# Mutations in a minibinder against Vibrio thiopurine S-methyltransferase

Target sequence: MLRQNQSFLAALPRDQWSDYFAMVDKLLPRDGLLIGYFVIDDDYHSRLPPFCLRSGELEGYLEPAFKLVESSVVANSVEVFKGRERWMVWQKSCRI

Starting binder sequence: SPLEAAVKKAVEVVKKVAENPEVQEAMKKIKPKPGAGFLIVFTAEDEKGNKADVILQIGVDSADPKDIKEVLKAALKVLKKEKATVNKVIEIYN

The two are predicted to dock like this:
Amino acid sequence: MLRQNQSFLAALPRDQWSDYFAMVDKLLPRDGLLIGYFVIDDDYHSRLPPFCLRSGELEGYLEPAFKLVESSVVANSVEVFKGRERWMVWQKSCRI
Amino acid sequence: SPLEAAVKKAVEVVKKVAENPEVQEAMKKIKPKPGAGFLIVFTAEDEKGNKADVILQIGVDSADPKDIKEVLKAALKVLKKEKATVNKVIEIYN
């Protein structure tokens, strides 16, 4: 039983990430959820895909507007993402 | 709470998409390369009428529109089976 989805962000050049998260924010109402896979690799140095997040970087794009609701390590990632892929659910915060 | 119930349902629906054999088969056909992806904006609703709005982000390690559409078709089939309301699909190519 191996179910793998691939991180969208890892296919997107890093200079497009701010626009991506701005679009996510516009598309979601309060309490809405961003769900998917994220690749986090503190040793990432390549100019080629997969484009990886560093520890703390995703929080920098999403907090405080979003809060992390669920996170787990993907056990059976495809070779490219092996050991670096996380399943995450982020919820757009209601500030009142 | 109603919000917690809606979140639980939304997570369950996304997991059914992720675990679906047709989705998984389409993903196995894809070779690593700079690619594309899509966002599915949908509303999940439980039996009590509690609703959550969701963006499901899926990357596809291929720039070939056929590969992207195959994964998307399988995902949308699951969402329809789960009676999720699909509000928008955004395909992104690099």

The target is thiopurine S-methyltransferase from Vibrio, possibly a single domain of it. The 94-residue binder pairs its second strand with the target strand containing Leu33 and Ile35. Its first helix lies across the target's sheet, its strands meet the target's helices, and its second helix sits by the target's N-terminal loop.

All structures and binding outcomes here come from computed predictions of the interface, with nothing measured. Each step makes one mutation in the best design so far and is judged against that design.

## Asp61Ala

What happens when binder loop residue Asp61 shrinks to alanine? The mutation is predicted to be neutral. Aspartate touches and hydrogen-bonds to target Gln6, whereas alanine has no lasting contact, which suggests that these bonds add little. The starting design is retained.

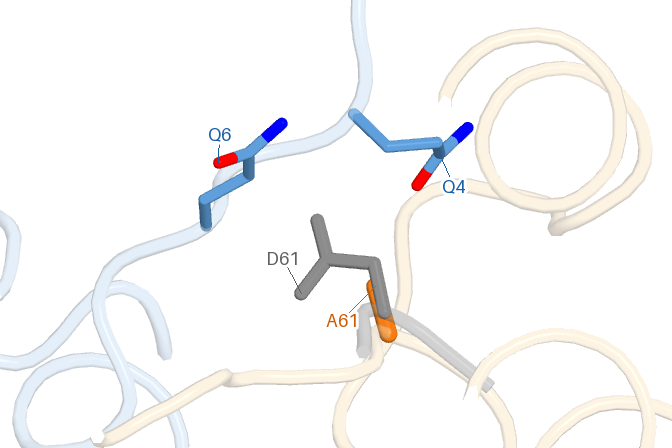
Asp61Ala near target Gln4 and Gln6, with the old side chain gray, the new one orange and target residues blue. Dashes in these pictures mark polar contacts in a single prediction; a bond that most other predictions lack is treated as absent in the text.

## Gln24Lys

Does lysine in place of Gln24, in the binder's second helix, change anything? Predicted binding stays about the same, so the mutation is left behind. Glutamine rests against target Arg3 and Gln4, while lysine reaches target Met1, apparently an even trade along this loop.

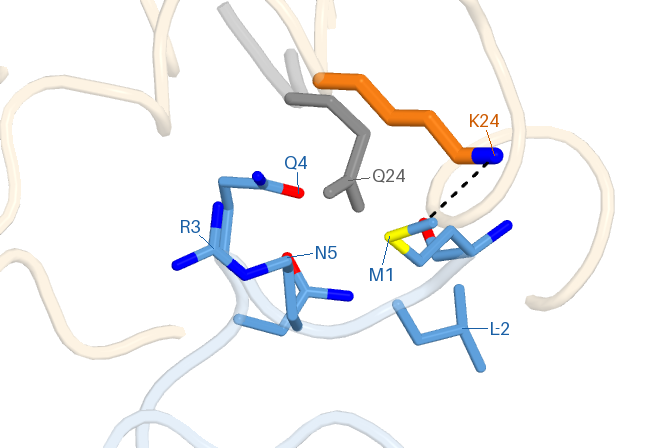
Gln24Lys with target residues Met1 through Asn5.

## Asn94Ile

How does isoleucine compare with Asn94 at the binder's C-terminus? It is expected neither to help nor to hurt. Asparagine hydrogen-bonds to the backbone of target Ala11 and touches target Pro13. Isoleucine instead makes a nonpolar contact with Ala11, which may offset the loss. Asn94 stays.

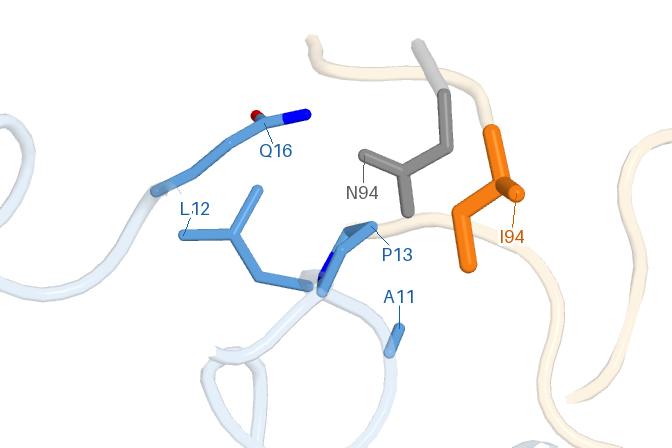
Asn94Ile with target Ala11, Leu12, Pro13 and Gln16.

## Ala18Ser

What does serine bring in place of Ala18, in the binder's first helix? The predicted effect is neutral, and alanine remains. Alanine only grazes target Arg3, Asn5 and Tyr37; serine hydrogen-bonds to Arg3 and Tyr37 and leans on the latter. Meanwhile, binder Gln57 loses its backbone bond to target Ile35, so gains and losses may cancel.

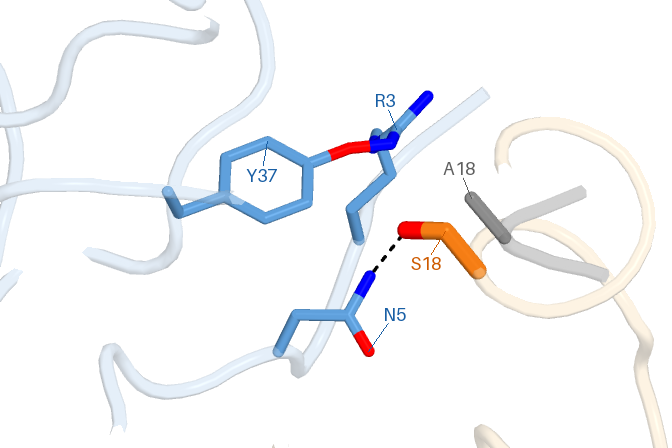
Ala18Ser with target Arg3, Asn5 and Tyr37.

## Asn20Met

Does it matter if binder loop residue Asn20 becomes methionine? No appreciable change in binding is predicted. Neither residue stays in contact with the target, so the added hydrophobic surface seems to find no partner. The starting design still stands.

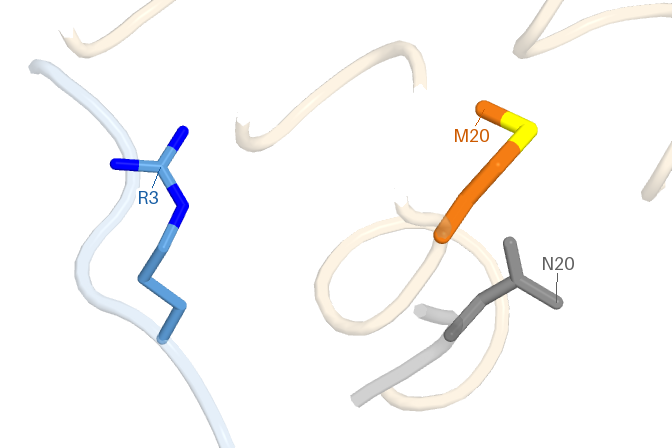
Asn20Met with target Arg3.

## Ile92Tyr

What follows when Ile92, on the binder's third strand, becomes tyrosine? This mutation is predicted to improve binding and is carried forward. Isoleucine contacts target Phe8. Tyrosine keeps that contact, extends to target Leu12 and hydrogen-bonds to target Gln16. A ring tipped with a hydroxyl plausibly suits this hydrophobic patch and its polar rim.

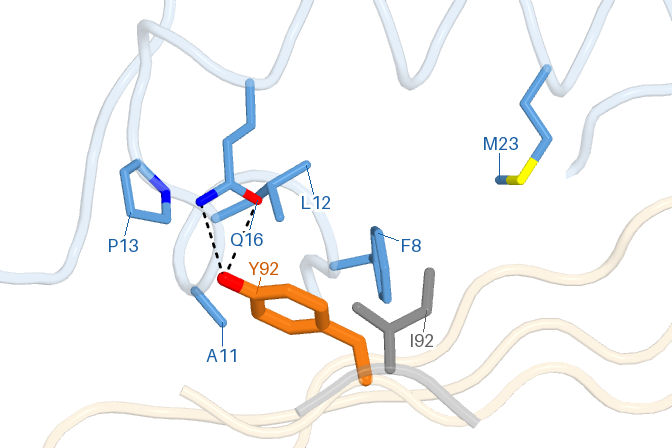
Ile92Tyr with target residues including Phe8, Leu12 and Gln16.

## Ile30Val

How does the binder respond when its loop residue Ile30 is trimmed to valine? The change is expected to hurt, and isoleucine is kept. Isoleucine brushes target Gln4, and valine loses even that. So faint a contact hardly explains the result; the missing methyl group may matter within the binder itself.

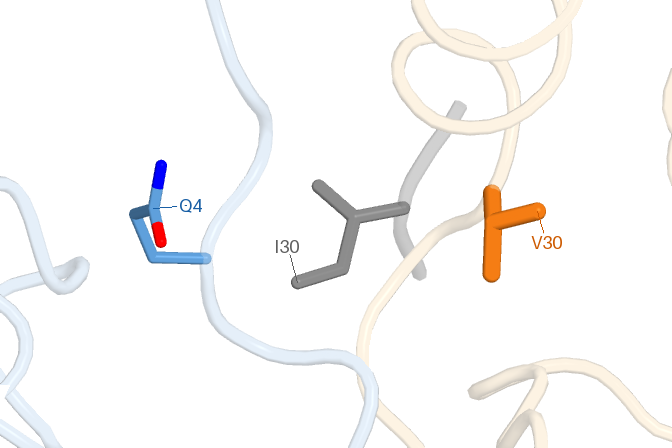
Ile30Val with target Gln4.

## Asp53Pro

What does proline do in place of Asp53, on the binder's second strand? It is predicted to be deleterious and is dropped. Both residues touch target Pro29 and form a backbone hydrogen bond with target Leu33. Proline also meets target Gly32, and binder Asp61 gains a hydrogen bond to target Gln6. These contacts do not account for the decline, though proline's constrained backbone often fits poorly in a strand.

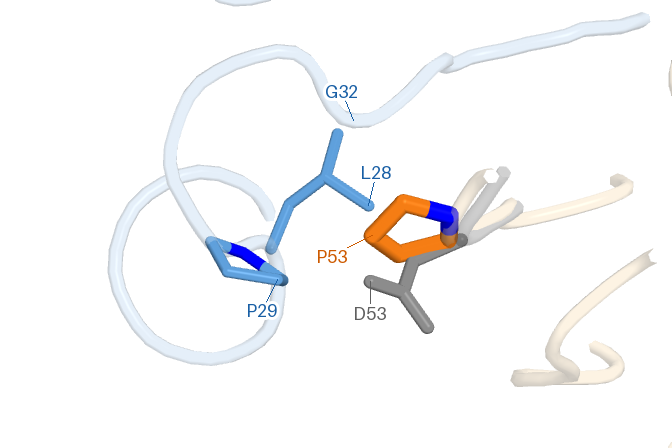
Asp53Pro with target Leu28, Pro29 and Gly32.

## Gly59Ser

What if Gly59, farther along the same binder strand, becomes serine? This is predicted to impair binding severely. Glycine forms a backbone hydrogen bond with target Gln6, while serine touches Gln6 without that bond. Close pairing here probably depends on glycine's small size or its backbone freedom. Gly59 is retained.

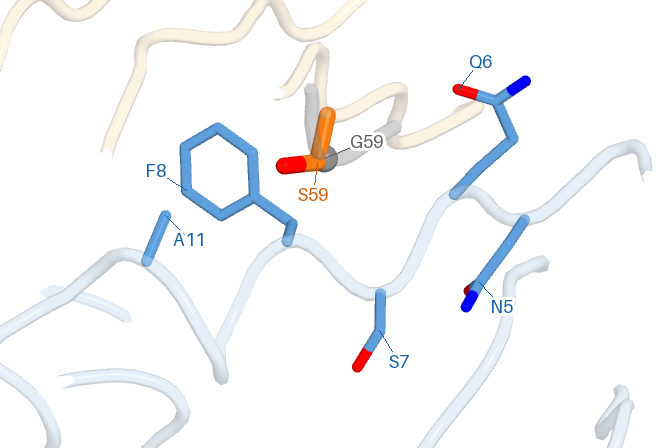
Gly59Ser with target Asn5, Gln6, Ser7, Phe8 and Ala11.

## Ile55Val

How does valine compare with Ile55 on the binder's second strand? The swap is predicted to be neutral, so isoleucine stays. Ile55 nestles among target Val24, Leu27, Leu28 and Leu34. Valine loses Val24 but keeps the others, along with the backbone bonds to target Leu33 and Ile35. Binder Val41 also comes against target Leu27, perhaps compensating for the smaller side chain.

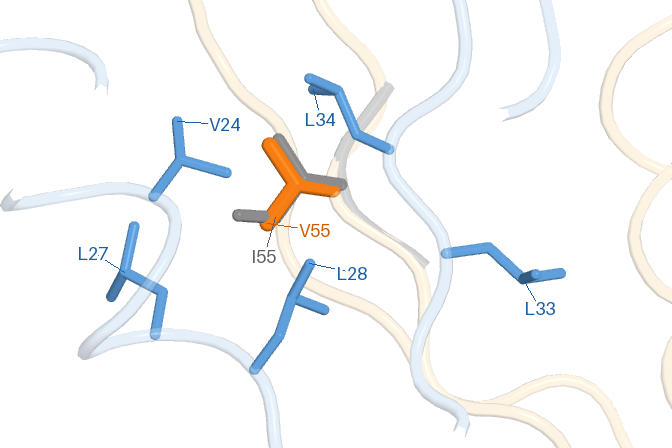
Ile55Val with target Val24, Leu27, Leu28, Leu33 and Leu34.

## Lys66Glu

What comes of reversing a charge in the binder's third helix, from Lys66 to glutamate? The reversal is expected to hurt and is not kept. Neither residue has a persistent contact with the target, so contacts offer no explanation. Longer-range electrostatics or an effect on the binder's fold could be involved.

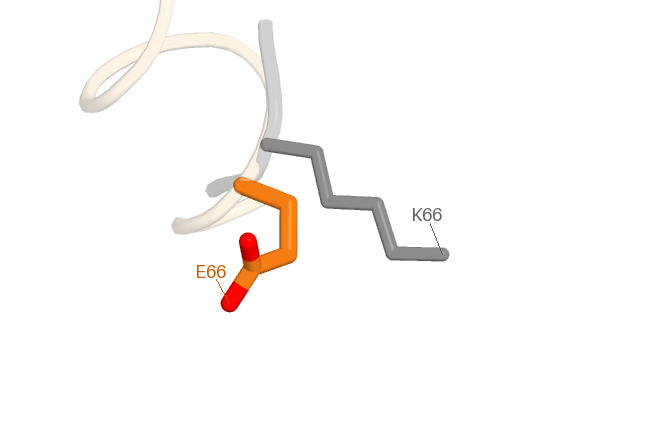
Lys66Glu, with no target residue near enough to be drawn.

## Val11Leu

What happens if Val11, in the binder's first helix, grows to leucine? Leucine is predicted to impair binding, and valine remains. In the best design so far, valine touches target Trp87 and Val89; leucine keeps only Val89. Binder Leu56 gains contact with target Ile35, but binder Lys15 loses its salt bridge to target Glu70 and its contact with Trp87. The longer side chain may shift the helix on the target's sheet.

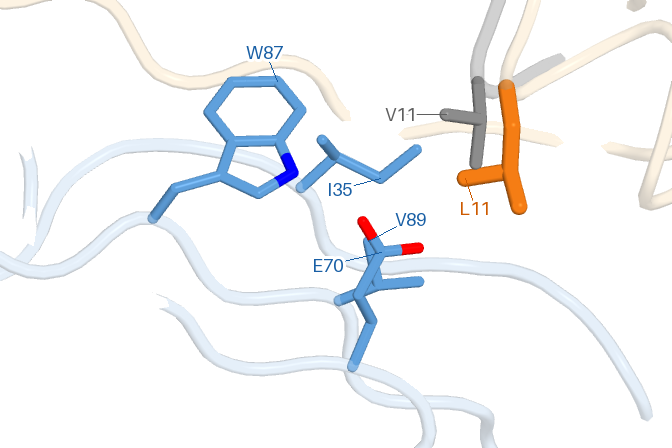
Val11Leu with target Ile35, Glu70, Trp87 and Val89.

## Gln57Phe

How does phenylalanine fare in place of Gln57, on the binder's second strand? It is predicted to be strongly deleterious and is discarded. Glutamine lies against target Phe8, Gly36 and Phe38, hydrogen-bonds to target Tyr20 and the backbone of Tyr37, and pairs its own backbone with target Ile35.

Phenylalanine touches target Ser7, Phe8, Tyr20, Leu34 and Phe38 but makes none of those bonds. Binder Gly59 and Asn94 also lose their bonds to target Gln6 and Ala11, respectively, suggesting that the bulky ring pries apart the surrounding interface.

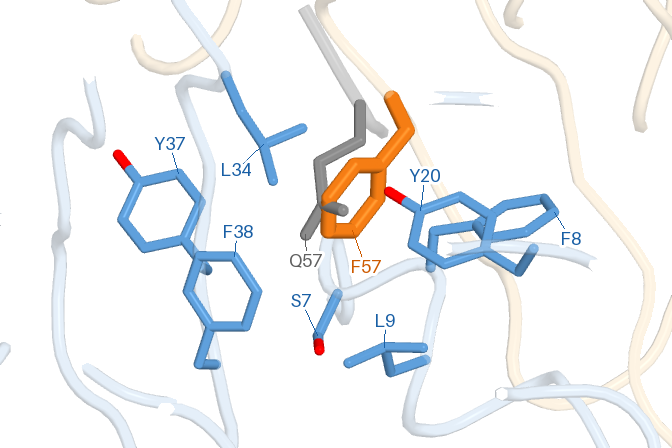
Gln57Phe with target residues including Phe8, Tyr20, Leu34, Tyr37 and Phe38.

## Tyr92Phe

What if binder Tyr92 loses its hydroxyl and becomes phenylalanine? The mutation is expected to hurt, so tyrosine stays. The ring still meets target Phe8 and now touches target Met23, but it gives up target Leu12 and the hydrogen bond to target Gln16. Since tyrosine also outranks isoleucine, its hydroxyl probably contributes, by bonding or by positioning the ring.

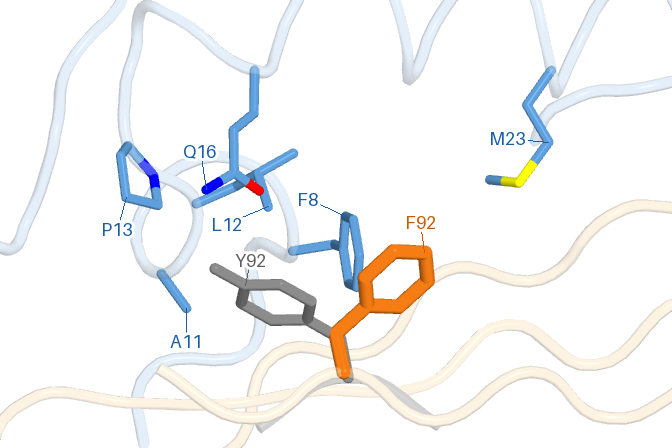
Tyr92Phe with target residues including Phe8, Leu12, Gln16 and Met23.

## Val54Ile

Does changing Val54 to isoleucine, on the binder's second strand, make a difference? The extra methyl group is predicted to be deleterious, and valine is kept. Both residues rest on target Ile35, so the contacts leave the result unexplained. Crowding is one possibility.

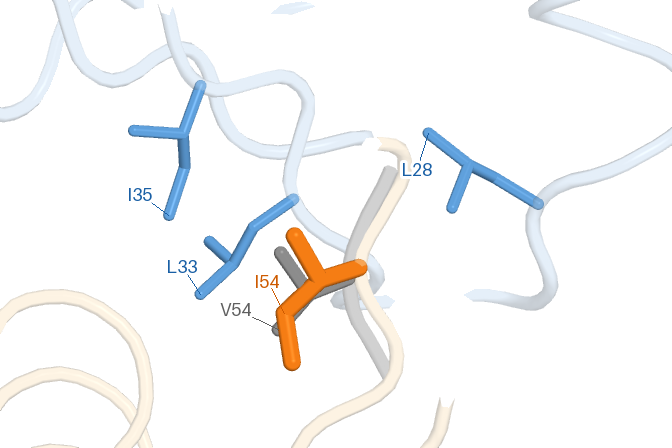
Val54Ile with target Leu28, Leu33 and Ile35.

## Ala36Gly

What is the effect of reducing Ala36, on the binder's first strand, to glycine? This mutation is predicted to be beneficial and joins Ile92Tyr in the best design so far. Either residue only skims target Ala11, so the contacts do not reveal why. Glycine might let the nearby backbone settle more comfortably.

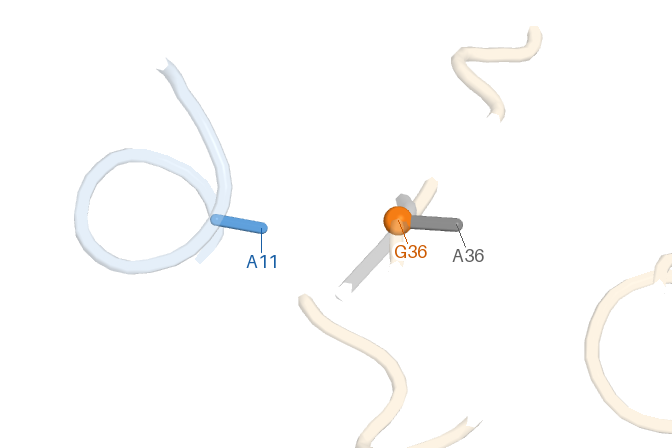
Ala36Gly with target Ala11.

## Val14Ala

How does alanine compare with Val14 in the binder's first helix? It is expected to help and is carried forward. Alanine preserves valine's contacts with target Ile35 and Trp87. In addition, binder Ala18 now sits against target Tyr37 and Trp87, and binder Leu56 against target Ile35. A smaller side chain, which also favors helical structure, may let the helix lie closer to the sheet.

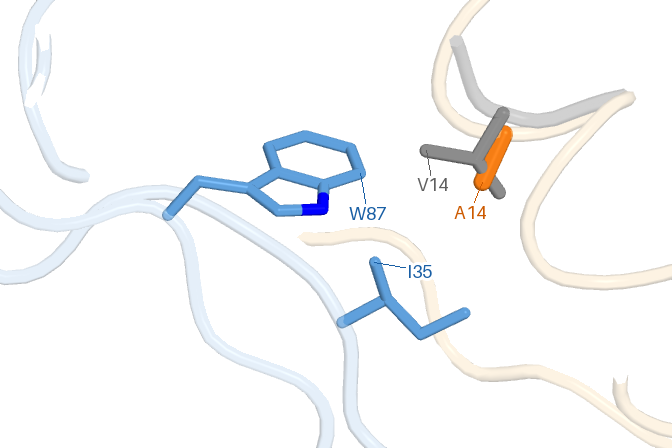
Val14Ala with target Ile35 and Trp87.

## Gln57Ala

What happens when binder Gln57 is cut back to alanine? The change is predicted to be neutral, and glutamine stays. Alanine keeps the contact with target Phe8 and the backbone bond to target Ile35. It loses contact with target Leu34 and Phe38 and the hydrogen bonds to target Tyr20 and Tyr37, while binder Asn94 regains its bond to target Ala11. Set beside the phenylalanine result, this suggests that preserving strand pairing matters more than glutamine's side-chain bonds.

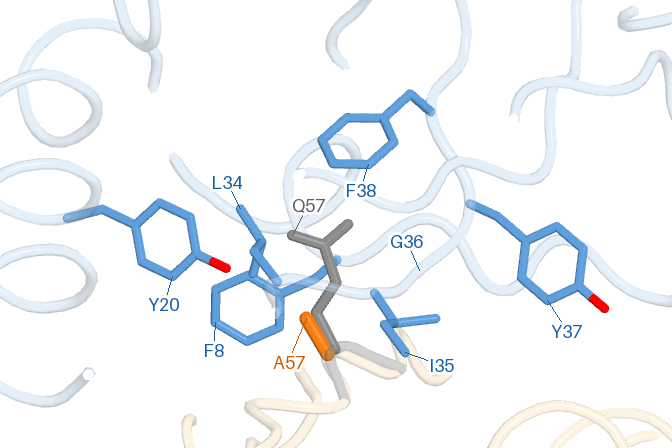
Gln57Ala with target Phe8, Tyr20 and Leu34 through Phe38.

## Val14Ala/Ala36Gly/Ile92Tyr

The best design overall carries Val14Ala/Ala36Gly/Ile92Tyr. Together these mutations are predicted to improve binding greatly over the start, and the interface is modelled with confidence.

Final binder sequence: SPLEAAVKKAVEVAKKVAENPEVQEAMKKIKPKPGGGFLIVFTAEDEKGNKADVILQIGVDSADPKDIKEVLKAALKVLKKEKATVNKVIEYYN

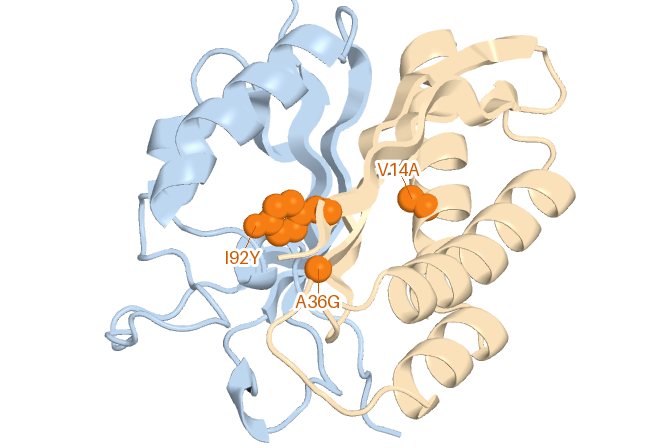
The final complex, with the target pale blue, the binder pale orange and Val14Ala/Ala36Gly/Ile92Tyr marked as orange spheres.

## What this target wants from a binder

The predictions favor a binder strand whose backbone pairs closely with the target, with binder positions 53, 55 and 57 bonding to target Leu33 and Ile35, and Gly59 to target Gln6. Binder position 55 takes isoleucine or valine against the hydrophobic patch around target Leu27, Leu28 and Leu34. Position 57 accepts glutamine or alanine, and position 54 prefers valine to isoleucine.

Where the binder's first helix meets target Ile35, Trp87 and Val89, compact nonpolar side chains are favored: valine at 11 and alanine at 14. Near target Phe8, Ala11 and Leu12, the preferred binder residues are Gly36 and Tyr92, although the tyrosine's hydrogen bond to target Gln16 is absent from the final model.

Above all, the predictions argue against phenylalanine at binder position 57 and serine at 59, both of which disrupt backbone pairing. They also disfavor proline at 53 and leucine at 11, as well as valine at 30 and glutamate at 66, even though those last positions have little or no contact with the target.